The target is a DUF2218 domain-containing protein from Sphingomonas.

Target sequence: MTNQCEGRVATASASRYLQQLCKHWSRRFAVEFDAATGRVPFDNGAVLELTAHDDSLALVLSVPTDGNDDRMRGVVEEHLNRFAFREAPLPFEWQEWKVNGHD

Starting binder, a nanobody numbered sequentially along its chain: QVQLVESGGGLVQPGGSLRLSCAASGSDFSSSDKGWYRQAPGKQRELVAHILADGDTDYADSVKGRFTISRDNAKNTVYLQMNSLKPEDTAVYYCNEFGYWGPFGGGGSGDGDDSWGQGTQVTVSS

Co-folded model of the target and the binder:
Amino acid sequence: MTNQCEGRVATASASRYLQQLCKHWSRRFAVEFDAATGRVPFDNGAVLELTAHDDSLALVLSVPTDGNDDRMRGVVEEHLNRFAFREAPLPFEWQEWKVNGHD
Amino acid sequence: QVQLVESGGGLVQPGGSLRLSCAASGSDFSSSDKGWYRQAPGKQRELVAHILADGDTDYADSVKGRFTISRDNAKNTVYLQMNSLKPEDTAVYYCNEFGYWGPFGGGGSGDGDDSWGQGTQVTVSS
């Protein structure tokens, strides 16, 4: 069982940030990505999916129901703001957490 | 284990220059993402500049045009050239290597896994 949160960040540099993040995390996690999409499976069971659009970066964060929801959202935000330093703080728009019966 | 050692701090008059060095030891540093942070008394530690593995660099607005970050991968060393120094630049400067959980651990917990040096003091005073 996981909680799932959809997010979006307005930016003209979505593909750049996606690739920088995925390359960074690929040194430790089994990341799959190209210029438009990425999937980061963390070793705590959380999964981040990224989709780059011309004017935004779309995010789907899935976290096991173990109390790490806010922490994992914070990890995503801290990394994006750090890689997107010149336009940080990024305007994150998160939907509410939803309980998901599957990973 | 990554170890980071800063040097080059000191006392300088306003308008002066300093060059900070950060020597890194361990493995695989040419692919790492690095930054310089600073912490002034009573303030939170803040990112001043970063240099990413793909060569991308960027700066806080307060230092843009005055500071330059660079790296020498052959020497595993990152530099921060600081010109036109101001009293508000007074702080302890920390070299940092990006970890996988962030500098502060997400959600403000303070449980990050970045690597940090011990810091070098920069004081800008007349």

Every structure and outcome here is a computed prediction, not a laboratory measurement.

The first step is Trp101Gln in the binder's CDR3, where the tryptophan lies against target Phe29, Phe42, Met72 and Val75. Judged against the baseline, here the starting design, the variant's predicted hold on the target is looser. Glutamine only grazes the target, and neighboring binder Tyr100 loses much of its packing. This hydrophobic patch probably needs a large nonpolar partner.

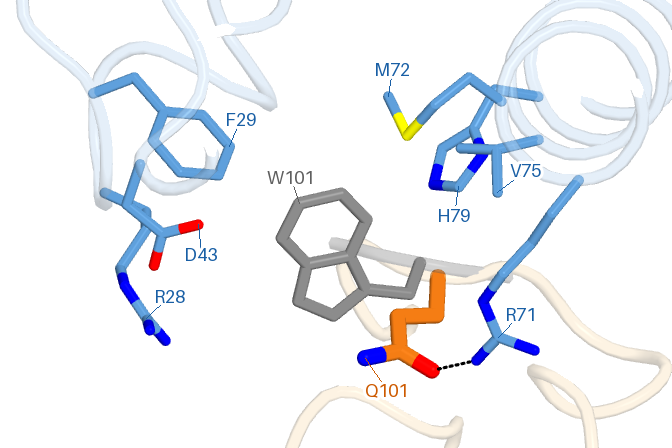
Trp101Gln near target Phe29, Met72 and Val75, with the old side chain gray, the new one orange and target residues blue. These views use one predicted model apiece and draw its polar contacts as dashes; the text goes by what most predictions agree on, which may be fewer bonds.

His50Asn and Asp54Gly come together in CDR2. The histidine hydrogen-bonds to the backbone of target Arg82 and touches Phe83, while the aspartate bonds to target Gln20. Due to this pair, the modelled interaction is undermined. Asn50 rests on target Phe85 instead, and Gly54 scarcely reaches target Lys23. Either lost hydrogen bond could be responsible.

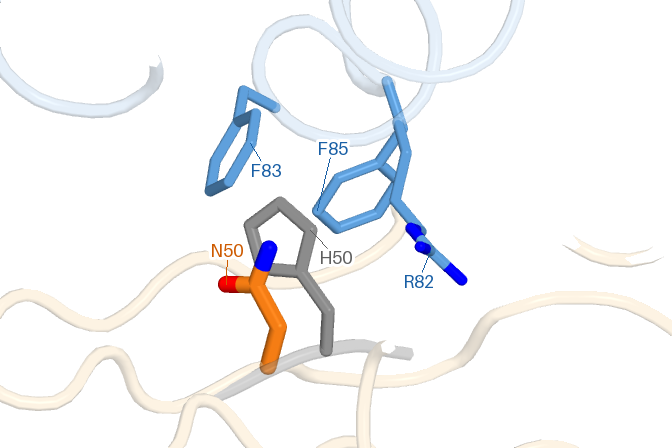
His50Asn beside target Arg82, Phe83 and Phe85.

Gly99His adds a side chain to a CDR3 residue whose backbone bonds to target His24 and His79. Computed against the baseline, the outcome is strongly negative for binding. His99 makes no stable target contact, which suggests that its ring keeps the backbone from approaching the two target histidines.

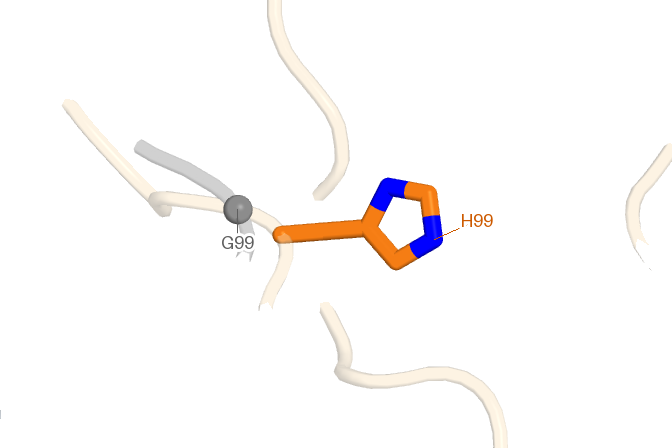
Gly99His, with no target residue near enough to be drawn.

Asp114Glu lengthens the CDR3 acid that forms a salt bridge with target Arg82. Relative to the baseline, it weakens the predicted association. Glu114 has the same charge but finds no steady partner, so the bridge seems to depend on exactly where the carboxylate sits.

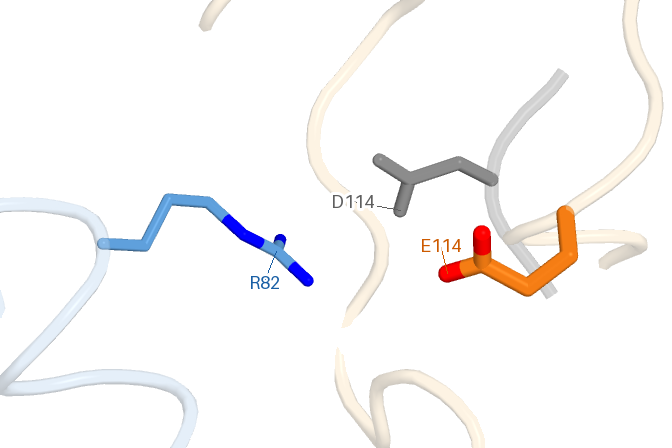
Asp114Glu and target Arg82, with the old binder laid onto the new pose.

The next step pairs Ser31Gly in CDR1 with Gly99Asp. The serine only brushes target Arg27, while Gly99 bonds to the two target histidines. The pair is likely detrimental to binding relative to the baseline. Gly31 gains a backbone bond to target Arg27. Asp99 keeps both backbone bonds and pairs with target Arg82, but binder Asp114 loses its own bridge there. The two acids may compete, though neither change is tested alone.

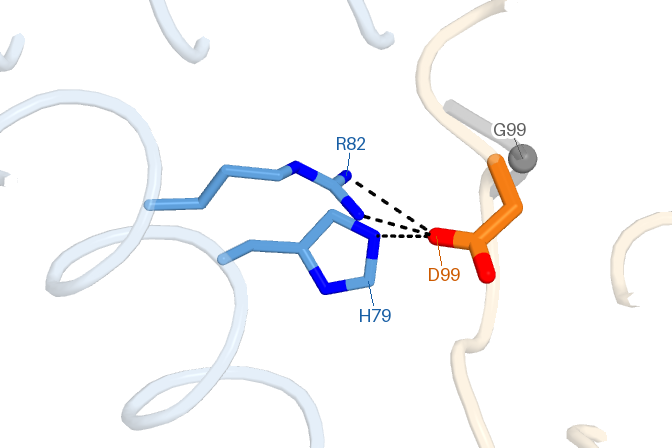
Gly99Asp with target His79 and Arg82.

Asp58Arg reverses a charge in CDR2, where the aspartate lies against target Phe85 and Arg86 and bonds to the latter's backbone. Compared with the baseline, the modelled hold is looser. Arg58 still touches both residues, but it lacks that bond and sits close to target Arg16 and Arg86, which probably repel it.

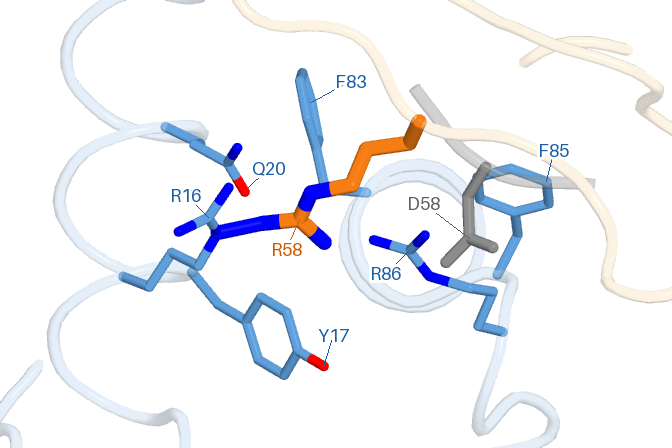
Asp58Arg near target Arg16, Phe85 and Arg86.

Leu52Phe in CDR2 comes with Tyr100His in CDR3. The leucine contacts target Gln20 and Phe83, and the tyrosine spreads over target His24, Trp25, Arg27, Arg28 and Phe29. With these changes, the predicted interaction is essentially undisturbed, and the baseline stays. Phe52 keeps the leucine's contacts and adds target Lys23. His100 retains most of the packing and the backbone bond to target Trp25, so another ring may be an adequate substitute.

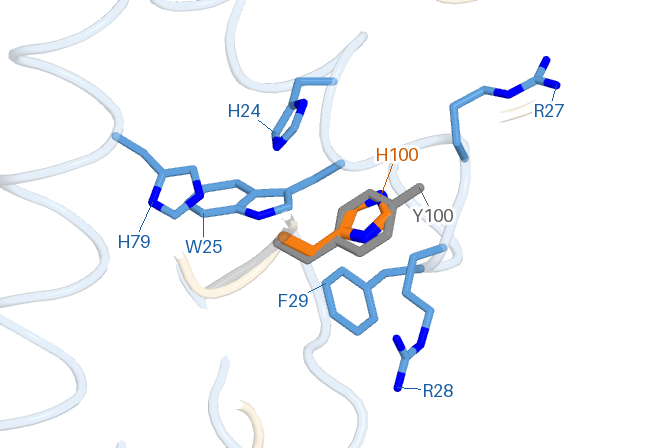
Tyr100His among target His24, Trp25, Arg27, Arg28, Phe29 and His79.

Phe98Gln and Asp114Tyr replace two CDR3 residues: a ring lying against target Arg82 and Phe83, and the acid paired with that arginine. The computed outcome against the baseline is strongly negative for binding. The binder can no longer be placed reliably on the target. Removing two partners of target Arg82 at once is a plausible cause, but their shares cannot be separated.

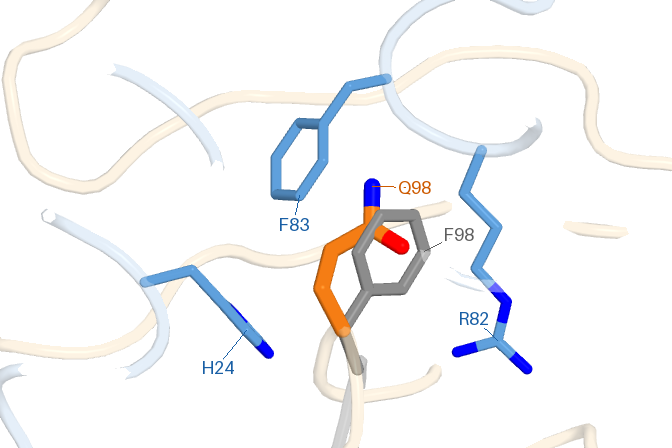
Phe98Gln with target His24, Arg82 and Phe83.

Ser32Glu alters a CDR1 residue that skims target Arg27, and Trp101Glu replaces the ring on the hydrophobic patch. Relative to the baseline, the pair greatly weakens the predicted association. No dependable pose emerges. Putting a charge on a nonpolar surface is probably costly, in keeping with Trp101Gln, although Ser32Glu may contribute.

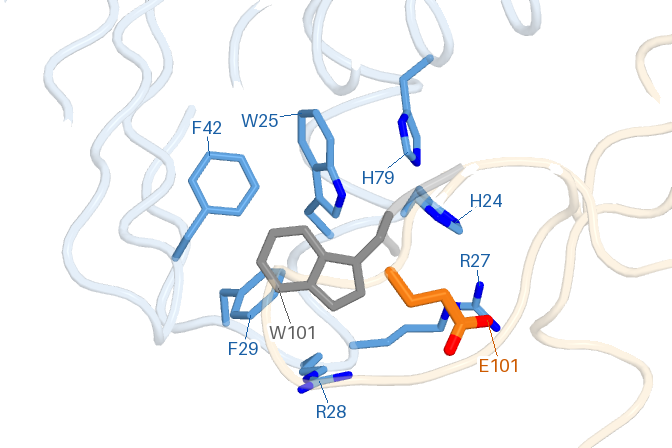
Trp101Glu near target Trp25, Phe29 and Phe42, with the variant laid onto the earlier design's pose.

Asp58Asn neutralizes the acid beside target Phe85 and Arg86. It is expected to be detrimental to binding compared with the baseline. Asn58 still touches target Phe85 and hydrogen-bonds to Arg86, but no longer packs against that arginine. It may give up attraction to a basic patch while offering little in return.

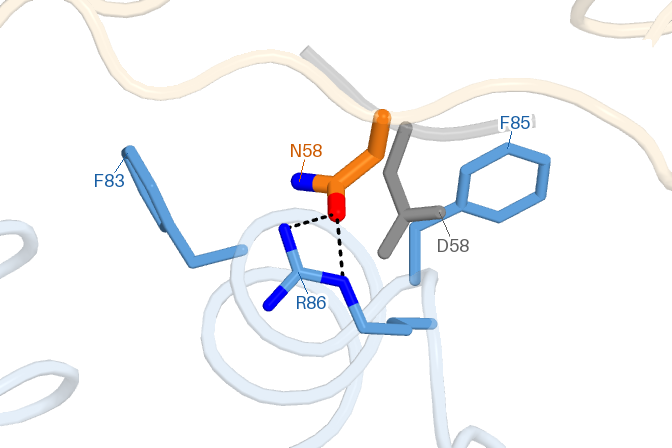
Asp58Asn beside target Phe83, Phe85 and Arg86.

Tyr100Gln removes the ring that covers the target surface from His24 to Phe29. Judged against the baseline, the predicted hold is looser. Gln100 rests only on target Arg28 and loses the backbone bond to Trp25. Since histidine preserves most of these contacts, a flat ring appears to be what matters.

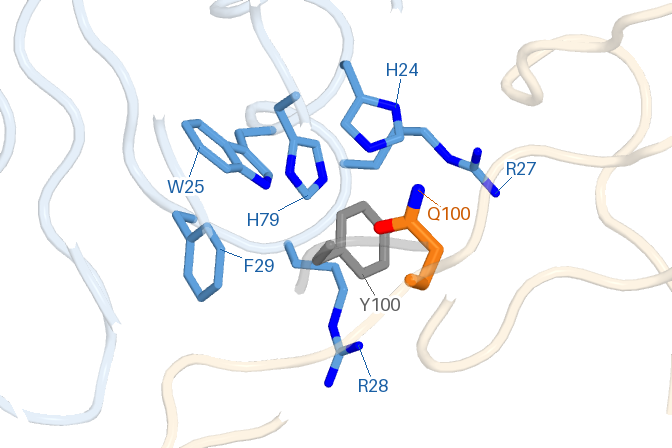
Tyr100Gln with target His24, Trp25, Arg28 and Phe29.

Phe104Met changes a CDR3 residue lying against target Glu78. Due to this change, the computed interaction is undermined. Methionine hardly meets the glutamate, and binder Gly105 loses its backbone bond to target Arg71. The ring may help seat this stretch of the loop.

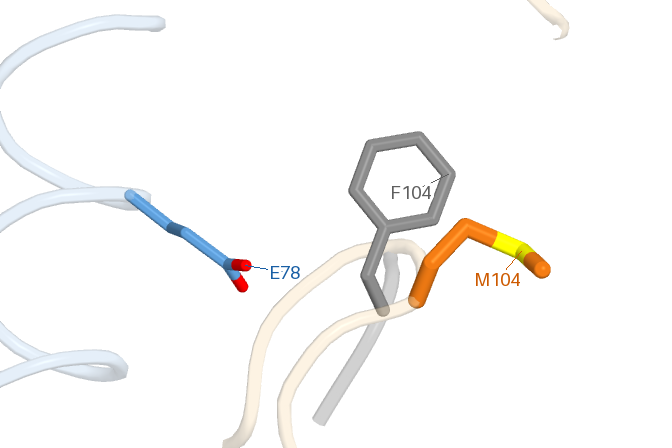
Phe104Met next to target Glu78.

Phe98Ile and Pro103Met are combined in CDR3. The phenylalanine contacts target Arg82 and Phe83, whereas the proline only grazes target Glu78 and Arg82. Computed against the baseline, the outcome is negative for binding. Ile98 touches target His24 and Arg82 but leaves Phe83, while Met103 gains a backbone bond to target Glu78 and leans on Arg82. The lost aromatic contact may outweigh the gains, though neither change is isolated.

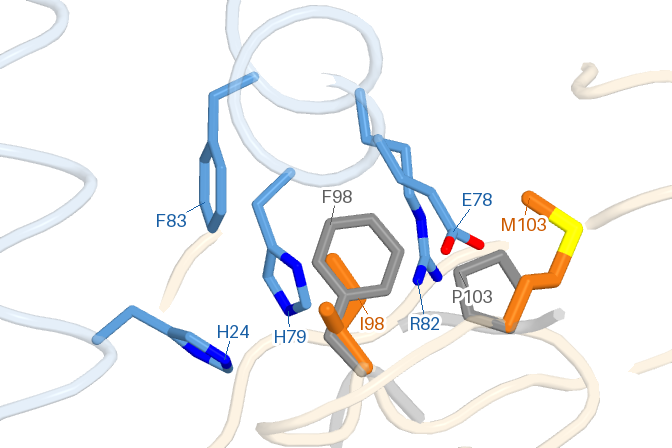
Phe98Ile and Pro103Met with target His24, Glu78, Arg82 and Phe83.

Phe104Ile puts a branched side chain in place of the ring on target Glu78. Relative to the baseline, it weakens the modelled association. As with methionine, that contact fades and binder Gly105 lets go of target Arg71. Hydrophobicity alone seems insufficient here without the ring's shape.

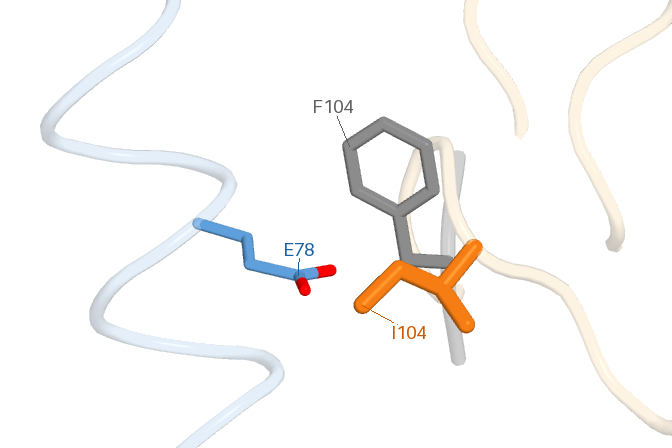
Phe104Ile next to target Glu78.

Asp58Ile and Phe98Trp replace the acid beside target Phe85 and Arg86 and the ring against target Arg82 and Phe83. The pair is predicted to be beneficial for binding relative to the baseline, and it becomes the new baseline. Ile58 touches only target Phe85, while Trp98 keeps both of the old ring's partners. Binder Ala53 now meets target Lys23, and binder His50 leaves target Phe83. A broader ring at 98 or a nonpolar side chain at 58 could help, but the contacts do not settle which.

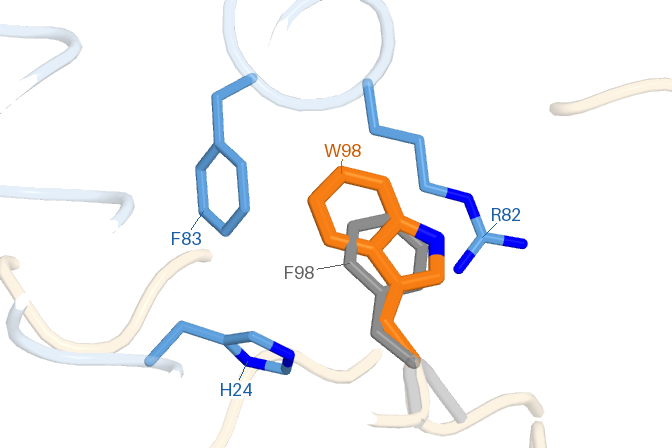
Phe98Trp with target His24, Arg82 and Phe83.

Pro103Gln is made on this baseline, in which the proline rests against target Glu78. Judged against it, the variant's predicted hold is firmer, and the change is kept. Gln103 preserves the packing and adds a backbone bond to the glutamate, while binder Phe104 gains contact with target Arg71. A likely reason is that glutamine has the backbone NH that proline lacks. Methionine also made a backbone bond here, but Phe98Ile may have masked any benefit.

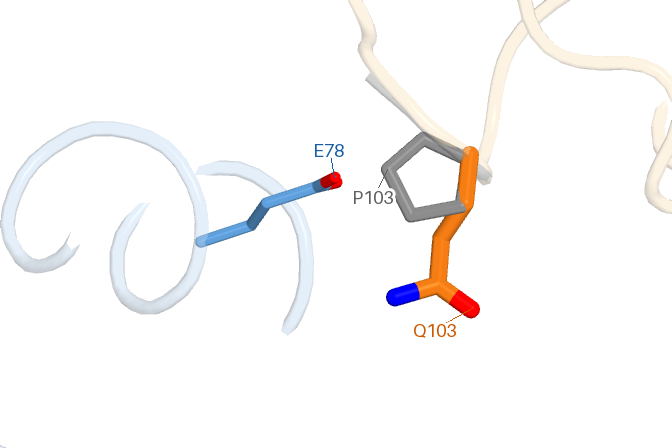
Pro103Gln next to target Glu78.

The best design overall carries Asp58Ile, Phe98Trp and Pro103Gln. It is predicted to bind better than the starting nanobody, with a confidently modelled interface.

Final sequence: QVQLVESGGGLVQPGGSLRLSCAASGSDFSSSDKGWYRQAPGKQRELVAHILADGDTIYADSVKGRFTISRDNAKNTVYLQMNSLKPEDTAVYYCNEWGYWGQFGGGGSGDGDDSWGQGTQVTVSS

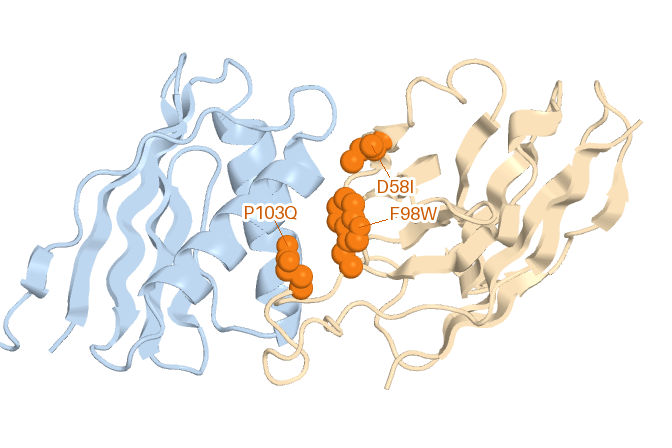
The whole final complex, with the target pale blue, the binder pale orange and the side chains that differ from the start as orange spheres.

Against this target, the predictions favor a binder whose CDR3 carries the interface with aromatic side chains. Trp101 covers the hydrophobic patch of target Phe29, Phe42, Met72 and Val75. A ring at binder position 100, tyrosine or possibly histidine, lies across target His24 to Phe29. A large aromatic at 98 meets target Arg82 and Phe83, and binder Phe104 ends up against target Arg71, Gly74 and Val75.

The favored polar contacts are closely fitted: glycine at 99 for backbone bonds to target His24 and His79, glutamine at 103 for a backbone bond to target Glu78, and the short aspartate at 114 for target Arg82. In CDR2, Asp54 bonds to target Gln20 and binder Asp56 pairs with target Arg16 and Arg86. Isoleucine at 58 is supported only in the company of Trp98.

The predictions disfavor replacing the CDR3 rings with nonaromatic side chains, adding bulk at 99, lengthening the acid at 114, changing His50 and Asp54 together to smaller residues, and placing asparagine or a positive charge at 58 beside the target's arginines.